How does a small helical protein hold on to a surface that is greasy in the middle and charged around the rim? That was the problem at this site on a GYD domain-containing protein from a Betaproteobacteria bacterium, where a helix and a neighboring strand presented hydrophobic side chains among lysines and a glutamate.

The target sequence was: MPLYVVQMFYATLKESAPLVAEAKSAVAALSKNDFILMGFGEHTSAIAFVSNEPEANMTAQFGRIRGDRFSLVAFEAAWFLGGNLPKPASDWLERHKPSPFKGG

The starting design, an 80-residue minibinder, was: MKSFSSEDRDEIIEAAGRIAIKFNESKPEHAEGAYDLFFELVAAEEDEEEFQEKVREIYEEFSKHDPEFGEAFLRVVERA

Predicted starting complex, target first:
Amino acid sequence: MPLYVVQMFYATLKESAPLVAEAKSAVAALSKNDFILMGFGEHTSAIAFVSNEPEANMTAQFGRIRGDRFSLVAFEAAWFLGGNLPKPASDWLERHKPSPFKGG
Amino acid sequence: MKSFSSEDRDEIIEAAGRIAIKFNESKPEHAEGAYDLFFELVAAEEDEEEFQEKVREIYEEFSKHDPEFGEAFLRVVERA
């Protein structure tokens, strides 16, 4: 199952709330609740998720999340080299690491 | 009953978010719940009764998982 990341950017912590909440809702629907908030910081945060939904559906969902004071980017992760994320996020990623051989 | 000014609500919102970030650093198993309560607090900003109820919920939840985080949040609320 493909692995995706949504990276989010915002100027203030208060402005993060509508962006992250809306992105999390879209991700929950696209992934059937199989996702993790990898990080939440003062100016940026990220969600990792797995999904078999068509990319057109994802583009449409994320394309609706717009504003003058924040932005986001979503991309498929072909592999994961590692990191120093907190244990829940690192454990989730270990369970969902992409294979270099897709589907066999 | 004492109501919060717009400036005081912003300070309370800021404190909740910063403590949610601290949960992600020190008690990451509780971070998602802390973030969700922070998001709900921002969503409640325009309804004074809902905002005050959410402030109480956040204090209780933060204190349950780390009394120091609950006290830090309450300190901001009480100065507002």

All structures and binding effects here were predictions from computer models, and none was measured. Each candidate was built on the best design so far, the baseline, and compared with it.

The first candidate was Ile21Phe. In the binder's first helix, Ile21 lay against the target's Leu13, Phe40, Gly41 and Glu42. Computed binding went down sharply. The ring kept only Phe40 and Gly41, suggesting that a flat aromatic group fitted this spot less well than a branched chain.

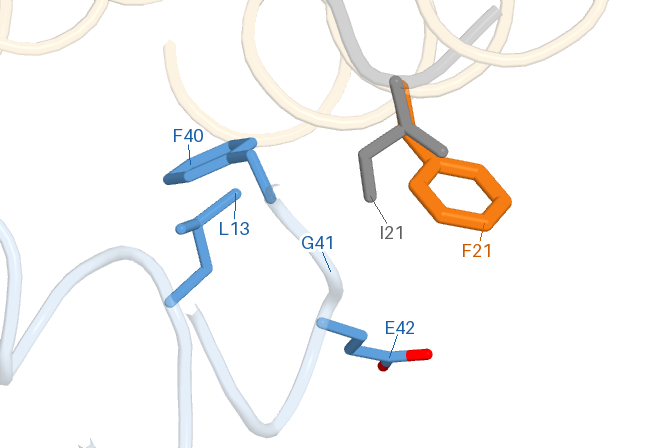
Ile21Phe beside target Leu13, Phe40, Gly41 and Glu42, with the old side chain gray, the new one orange and the target blue. These views use one predicted model apiece and draw its polar contacts as dashes; the discussion ignores those that don't recur across predictions.

Next came Arg18Trp/Glu29Tyr/Phe38Trp. Arg18 formed a salt bridge with the target's Glu42, while in the second helix Glu29 grazed target Pro88 and Phe38 rested on target Leu13 and Phe40. This candidate ranked worse. Yet all three rings found partners, with Trp38 adding target Lys14 and Ala17. The extra contact may not have repaid the bulk and the lost salt bridge.

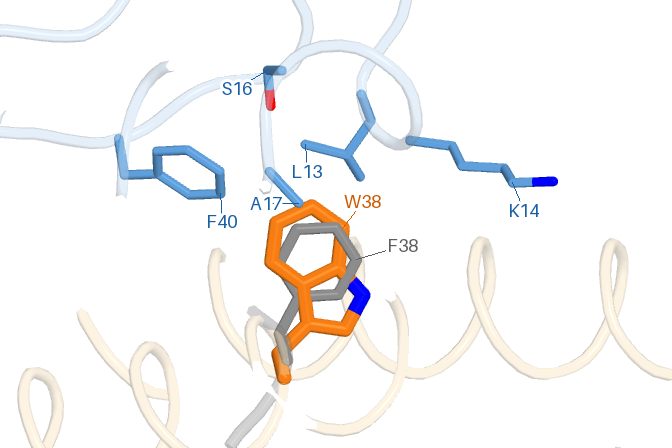
Phe38Trp with target Leu13, Lys14, Ser16, Ala17 and Phe40.

In Arg18Lys/Asn24Tyr/Tyr35Met, Arg18 was replaced again, along with Asn24, which only brushed target Gly39, Phe40 and Pro86, and Tyr35, which lay on target Leu37 and Phe40. The calculation favored this set, and it became the baseline. Tyr24 spread over the target's Leu37, Met38, Gly39 and Pro86 and hydrogen-bonded to the Met38 backbone. Met35 kept its predecessor's partners, binder Ala20 reached Phe40, and Lys18 gave up the salt bridge. A tyrosine can both cover a strand and bond to its edge, a plausible source of the gain, though it was not tested alone.

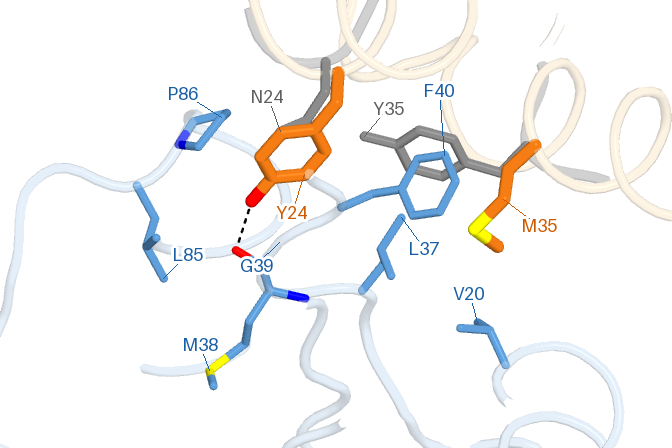
Asn24Tyr and Tyr35Met with target Val20, Leu37, Met38, Gly39, Phe40, Leu85 and Pro86.

Lys18Met/Glu32Asn/Val42Pro replaced a lysine that skimmed the target, a glutamate paired with target Lys24, and a valine lying on target Lys14 and Ala17. It was predicted to bind far worse. Asn32 had no steady partner, and Met18 and Pro42 made only glancing contact. Besides the lost ion pair, proline probably disturbed the second helix, since it lacks the backbone hydrogen that a helix needs.

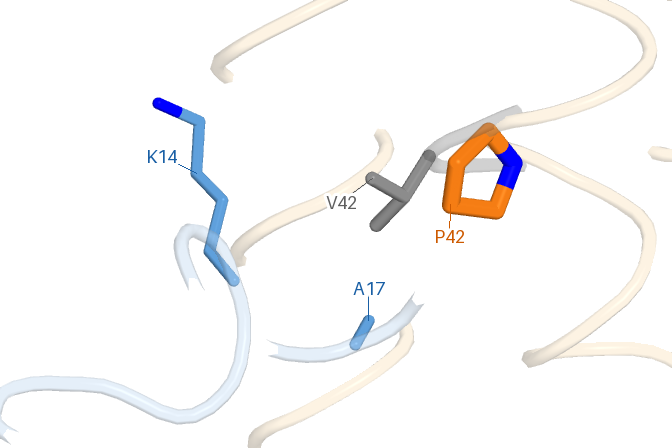
Val42Pro near target Lys14 and Ala17.

Ala20Arg/Glu32Met changed the alanine on target Phe40 and that same glutamate facing target Lys24. The pair was strongly disfavored. Arg20 still touched Phe40, and Met32 lay against target Lys24, Phe35 and Leu37, but the salt bridge disappeared and binder Phe38 lost Phe40. Either the missing acid or a long cation beside the hydrophobic patch could have been responsible.

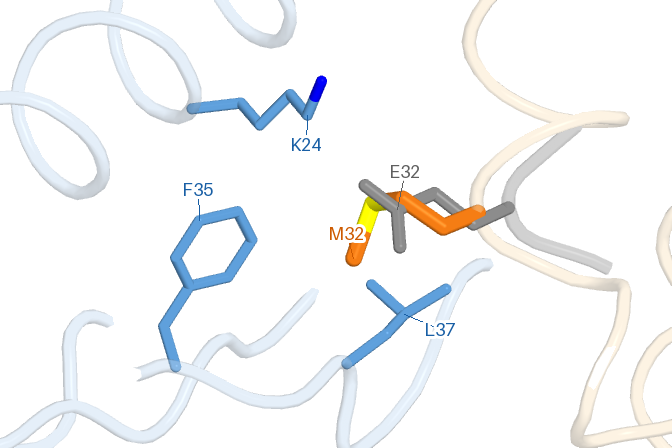
Glu32Met with target Lys24, Phe35 and Leu37.

Asp36Trp/Glu45Tyr exchanged two acids, paired with target Lys24 and Lys14 respectively, for aromatics. Computed binding fell steeply. Trp36 settled on target Lys24 and Phe35, Tyr45 found no lasting contact, and binder Glu32 also let go of Lys24. Rings apparently made poor substitutes for charge beside these lysines.

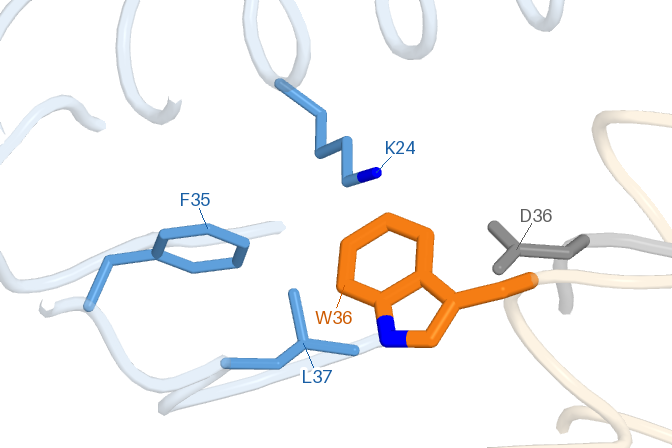
Asp36Trp with target Lys24, Phe35 and Leu37.

Then came Phe39Ile, at a residue covering the target's Ala17, Val20, Ala21 and Phe40. This was predicted to be advantageous and was carried forward. Ile39 kept the three helix residues but released Phe40, while binder Phe38 gained Ala17. The smaller side chain may have let the two helices nestle together more comfortably.

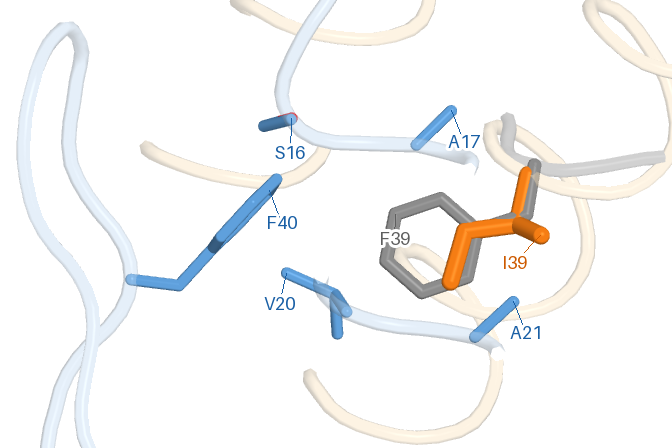
Phe39Ile with target Ser16, Ala17, Val20, Ala21 and Phe40.

Ala20Leu enlarged the binder's small contact with target Phe40. It ranked about the same, so the baseline stood. Leu20 touched Phe40, and binder Tyr24 now did too, but the tyrosine lost target Met38 and Pro86. The gains and losses may have cancelled.

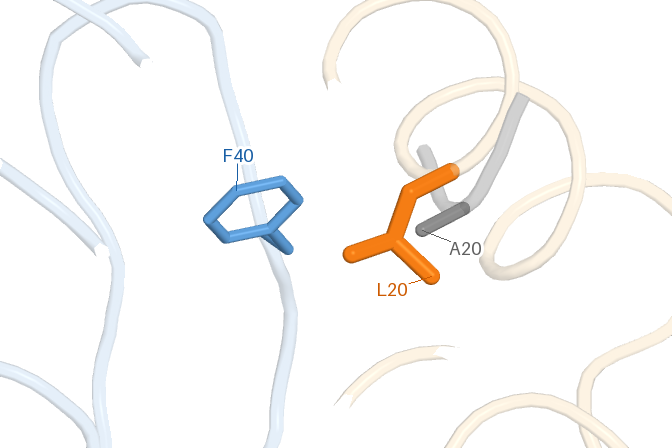
Ala20Leu beside target Phe40.

Ile13Val/Ile21Arg/Asp36Asn altered an isoleucine on target Lys14, the isoleucine between target Leu13 and Phe40, and an acid paired with target Lys24. The candidate ranked far worse. Val13 and Arg21 retained the old partners, Arg21 added a hydrogen bond to the Phe40 backbone, and Asn36 hydrogen-bonded to Lys24. Placing a charge among hydrophobic groups and neutralizing a salt bridge could both have been costly.

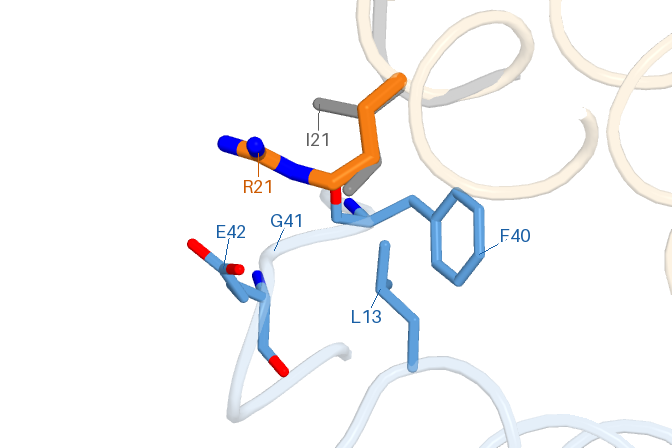
Ile21Arg with target Leu13, Phe40, Gly41 and Glu42.

Ala20Leu/Met35Leu revisited the alanine on target Phe40, together with the methionine that now touched target Val20, Leu37 and Phe40. Computed binding went up, giving a new baseline. Both leucines kept those partners. Binder Tyr24 added a hydrogen bond to the target's Leu37 backbone, Lys18 reached target Leu13, and Glu32 reached target Phe35, although Val42 lost target Lys14. Since Ala20Leu alone had been neutral, the gain probably came from Met35Leu or the pairing. Leucine may have filled the same space with less flexibility to lose.

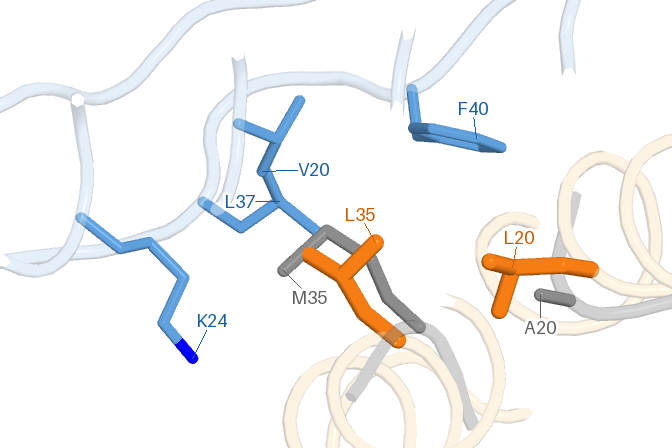
Met35Leu and Ala20Leu with target Val20, Lys24, Leu37 and Phe40.

Asp10Val/Gly17Lys/Lys18Asp involved an acid paired with target Lys14, a glycine grazing target Leu13 and Phe40, and the lysine on Leu13. The calculation disfavored it heavily. Lys17 made a new salt bridge with target Glu42, but Val10 hardly reached Lys14, Asp18 had no steady contact, and binder Ile21, Leu35 and Phe38 each lost a hydrophobic partner. One new ion pair apparently could not cover those losses.

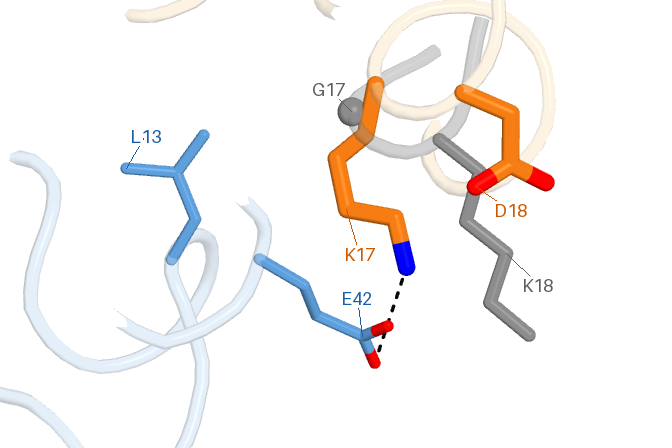
Gly17Lys and Lys18Asp near target Leu13 and Glu42.

Glu32Gln/Leu35Phe/Phe38Leu changed the acid facing target Lys24, the leucine on target Val20, Leu37 and Phe40, and the ring on target Leu13, Ala17 and Phe40. It was predicted to be very damaging. Gln32 hydrogen-bonded to the target strand's backbone, and the new ring at 35 added target Lys24 and Ile47. However, Leu38 held only Phe40, and the salt bridges of binder positions 10 and 32 were gone. Moving the bulk along the helix may have unseated the binder.

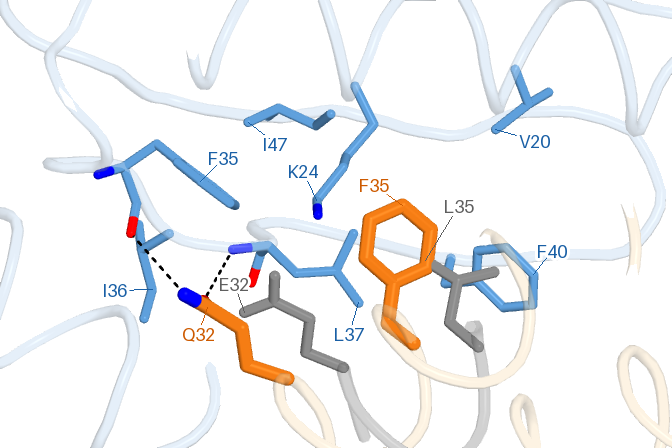
Leu35Phe and Glu32Gln with target Val20, Lys24, Phe35, Ile36, Leu37, Phe40 and Ile47.

Ile13Val/Leu35Phe/Ile39Val changed that same leucine and two isoleucines, one on target Lys14 and the other on target Ala17, Val20 and Ala21. Predicted binding was much weaker. Val13 kept its contact, Val39 lost target Val20, the ring at 35 traded target Leu37 for Lys24, and binder Tyr24 lost both backbone hydrogen bonds. A poorer fit in the center may have displaced the tyrosine.

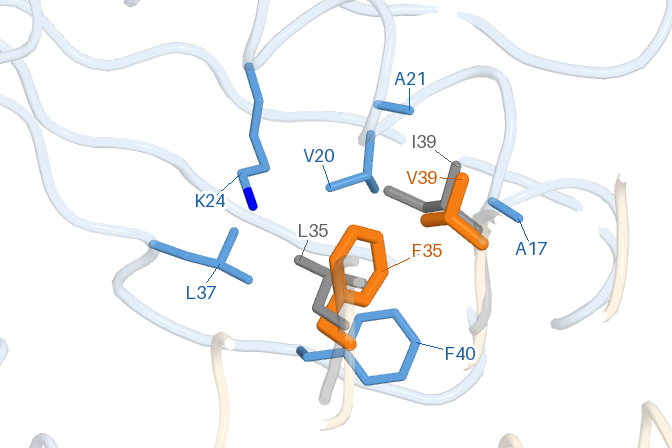
Leu35Phe and Ile39Val with target Ala17, Val20, Ala21, Lys24, Leu37 and Phe40.

Ile21Asn/Glu29Lys/Glu45Trp replaced the isoleucine spanning target Leu13 and Phe40, a glutamate brushing target Pro88, and the glutamate paired with target Lys14. This ranked far below the baseline. Asn21 offered only a hydrogen bond to the Phe40 backbone, Lys29 remained peripheral, and Trp45 leaned on Lys14. Losing both hydrophobic cover and an ion pair was the likely cost.

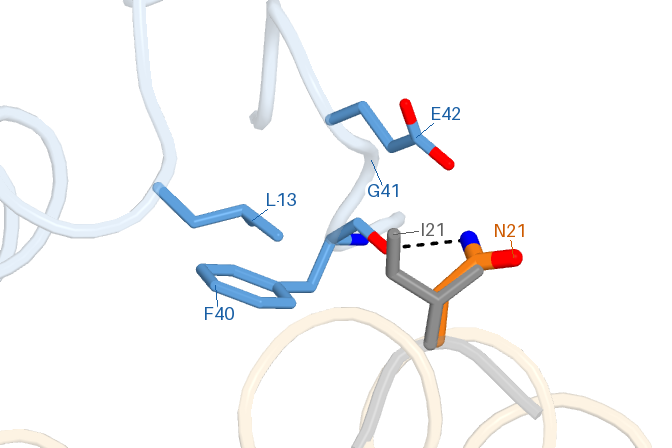
Ile21Asn with target Leu13, Phe40, Gly41 and Glu42.

Glu45Ile changed only that acidic partner of target Lys14. Computed binding dropped drastically. The complex could not be modelled with confidence, so no new contacts could be assigned. Together with the tyrosine and tryptophan candidates, this suggested that the negative charge here mattered.

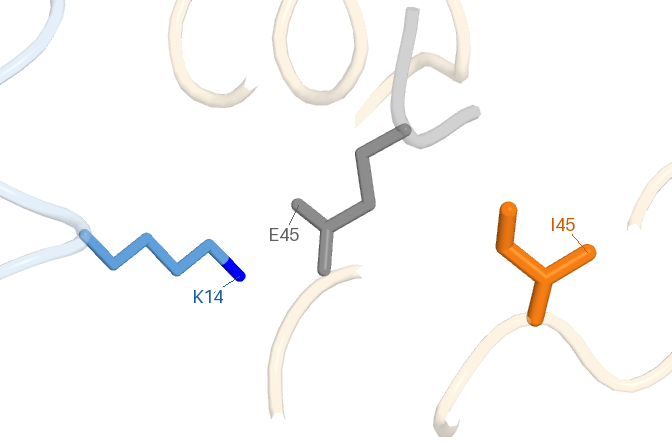
Glu45Ile near target Lys14, with the variant laid onto the earlier design's pose.

Leu20Val/Glu32Arg/Phe38Leu altered the leucine on target Phe40, the acid facing target Lys24, and the ring on target Leu13, Ala17 and Phe40. It too was predicted to bind far worse. Binder Val20 and Leu38 touched only Phe40, Arg32 merely skimmed target Phe35, and binder Leu35 and Ile39 both lost target Val20. Thinner packing and a positive charge near a lysine were plausible causes.

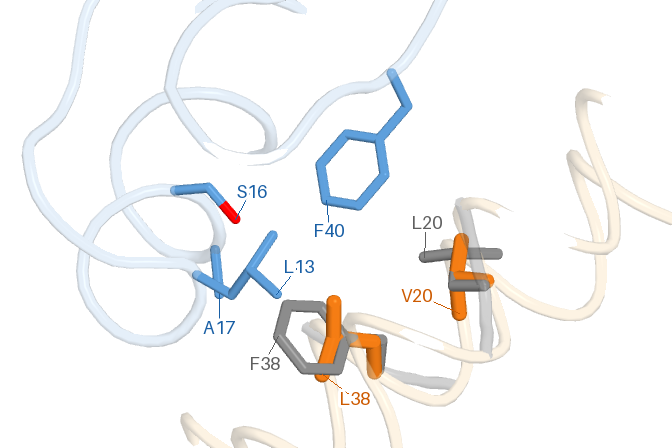
Phe38Leu and Leu20Val with target Leu13, Ser16, Ala17 and Phe40.

The best design therefore carried Arg18Lys/Ala20Leu/Asn24Tyr/Tyr35Leu/Phe39Ile. It ranked far better than the start, with a confidently predicted interface.

Its sequence was: MKSFSSEDRDEIIEAAGKILIKFYESKPEHAEGALDLFIELVAAEEDEEEFQEKVREIYEEFSKHDPEFGEAFLRVVERA

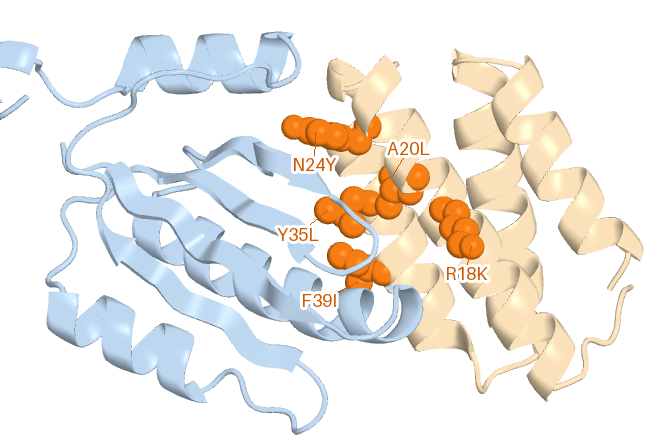
The whole final complex, with the target pale blue, the binder pale orange and the side chains that differ from the start as orange spheres.

So what did this target want? The predictions favored a closely fitted hydrophobic center: branched aliphatic chains at binder positions 21, 35 and 39 and a phenylalanine at 38, together covering target Leu13, Ala17, Val20, Ala21, Leu37 and Phe40. Beside them, the best design had a tyrosine at 24 bonding to the target strand's backbone, while position 20 accepted alanine or leucine. At the rim, the predictions favored acids, with binder Asp10 and Glu45 facing target Lys14, and binder Glu32 and Asp36 facing target Lys24.

The calculation disfavored candidates that removed those acids, put aromatic or polar groups at 21, resized the ring at 38, or placed proline within the second helix. Single changes supported the preferences at 21, 39 and 45, while the others rested on combinations. Throughout, side chains that matched the local shape and charge were predicted to do better than those that simply touched more of the target.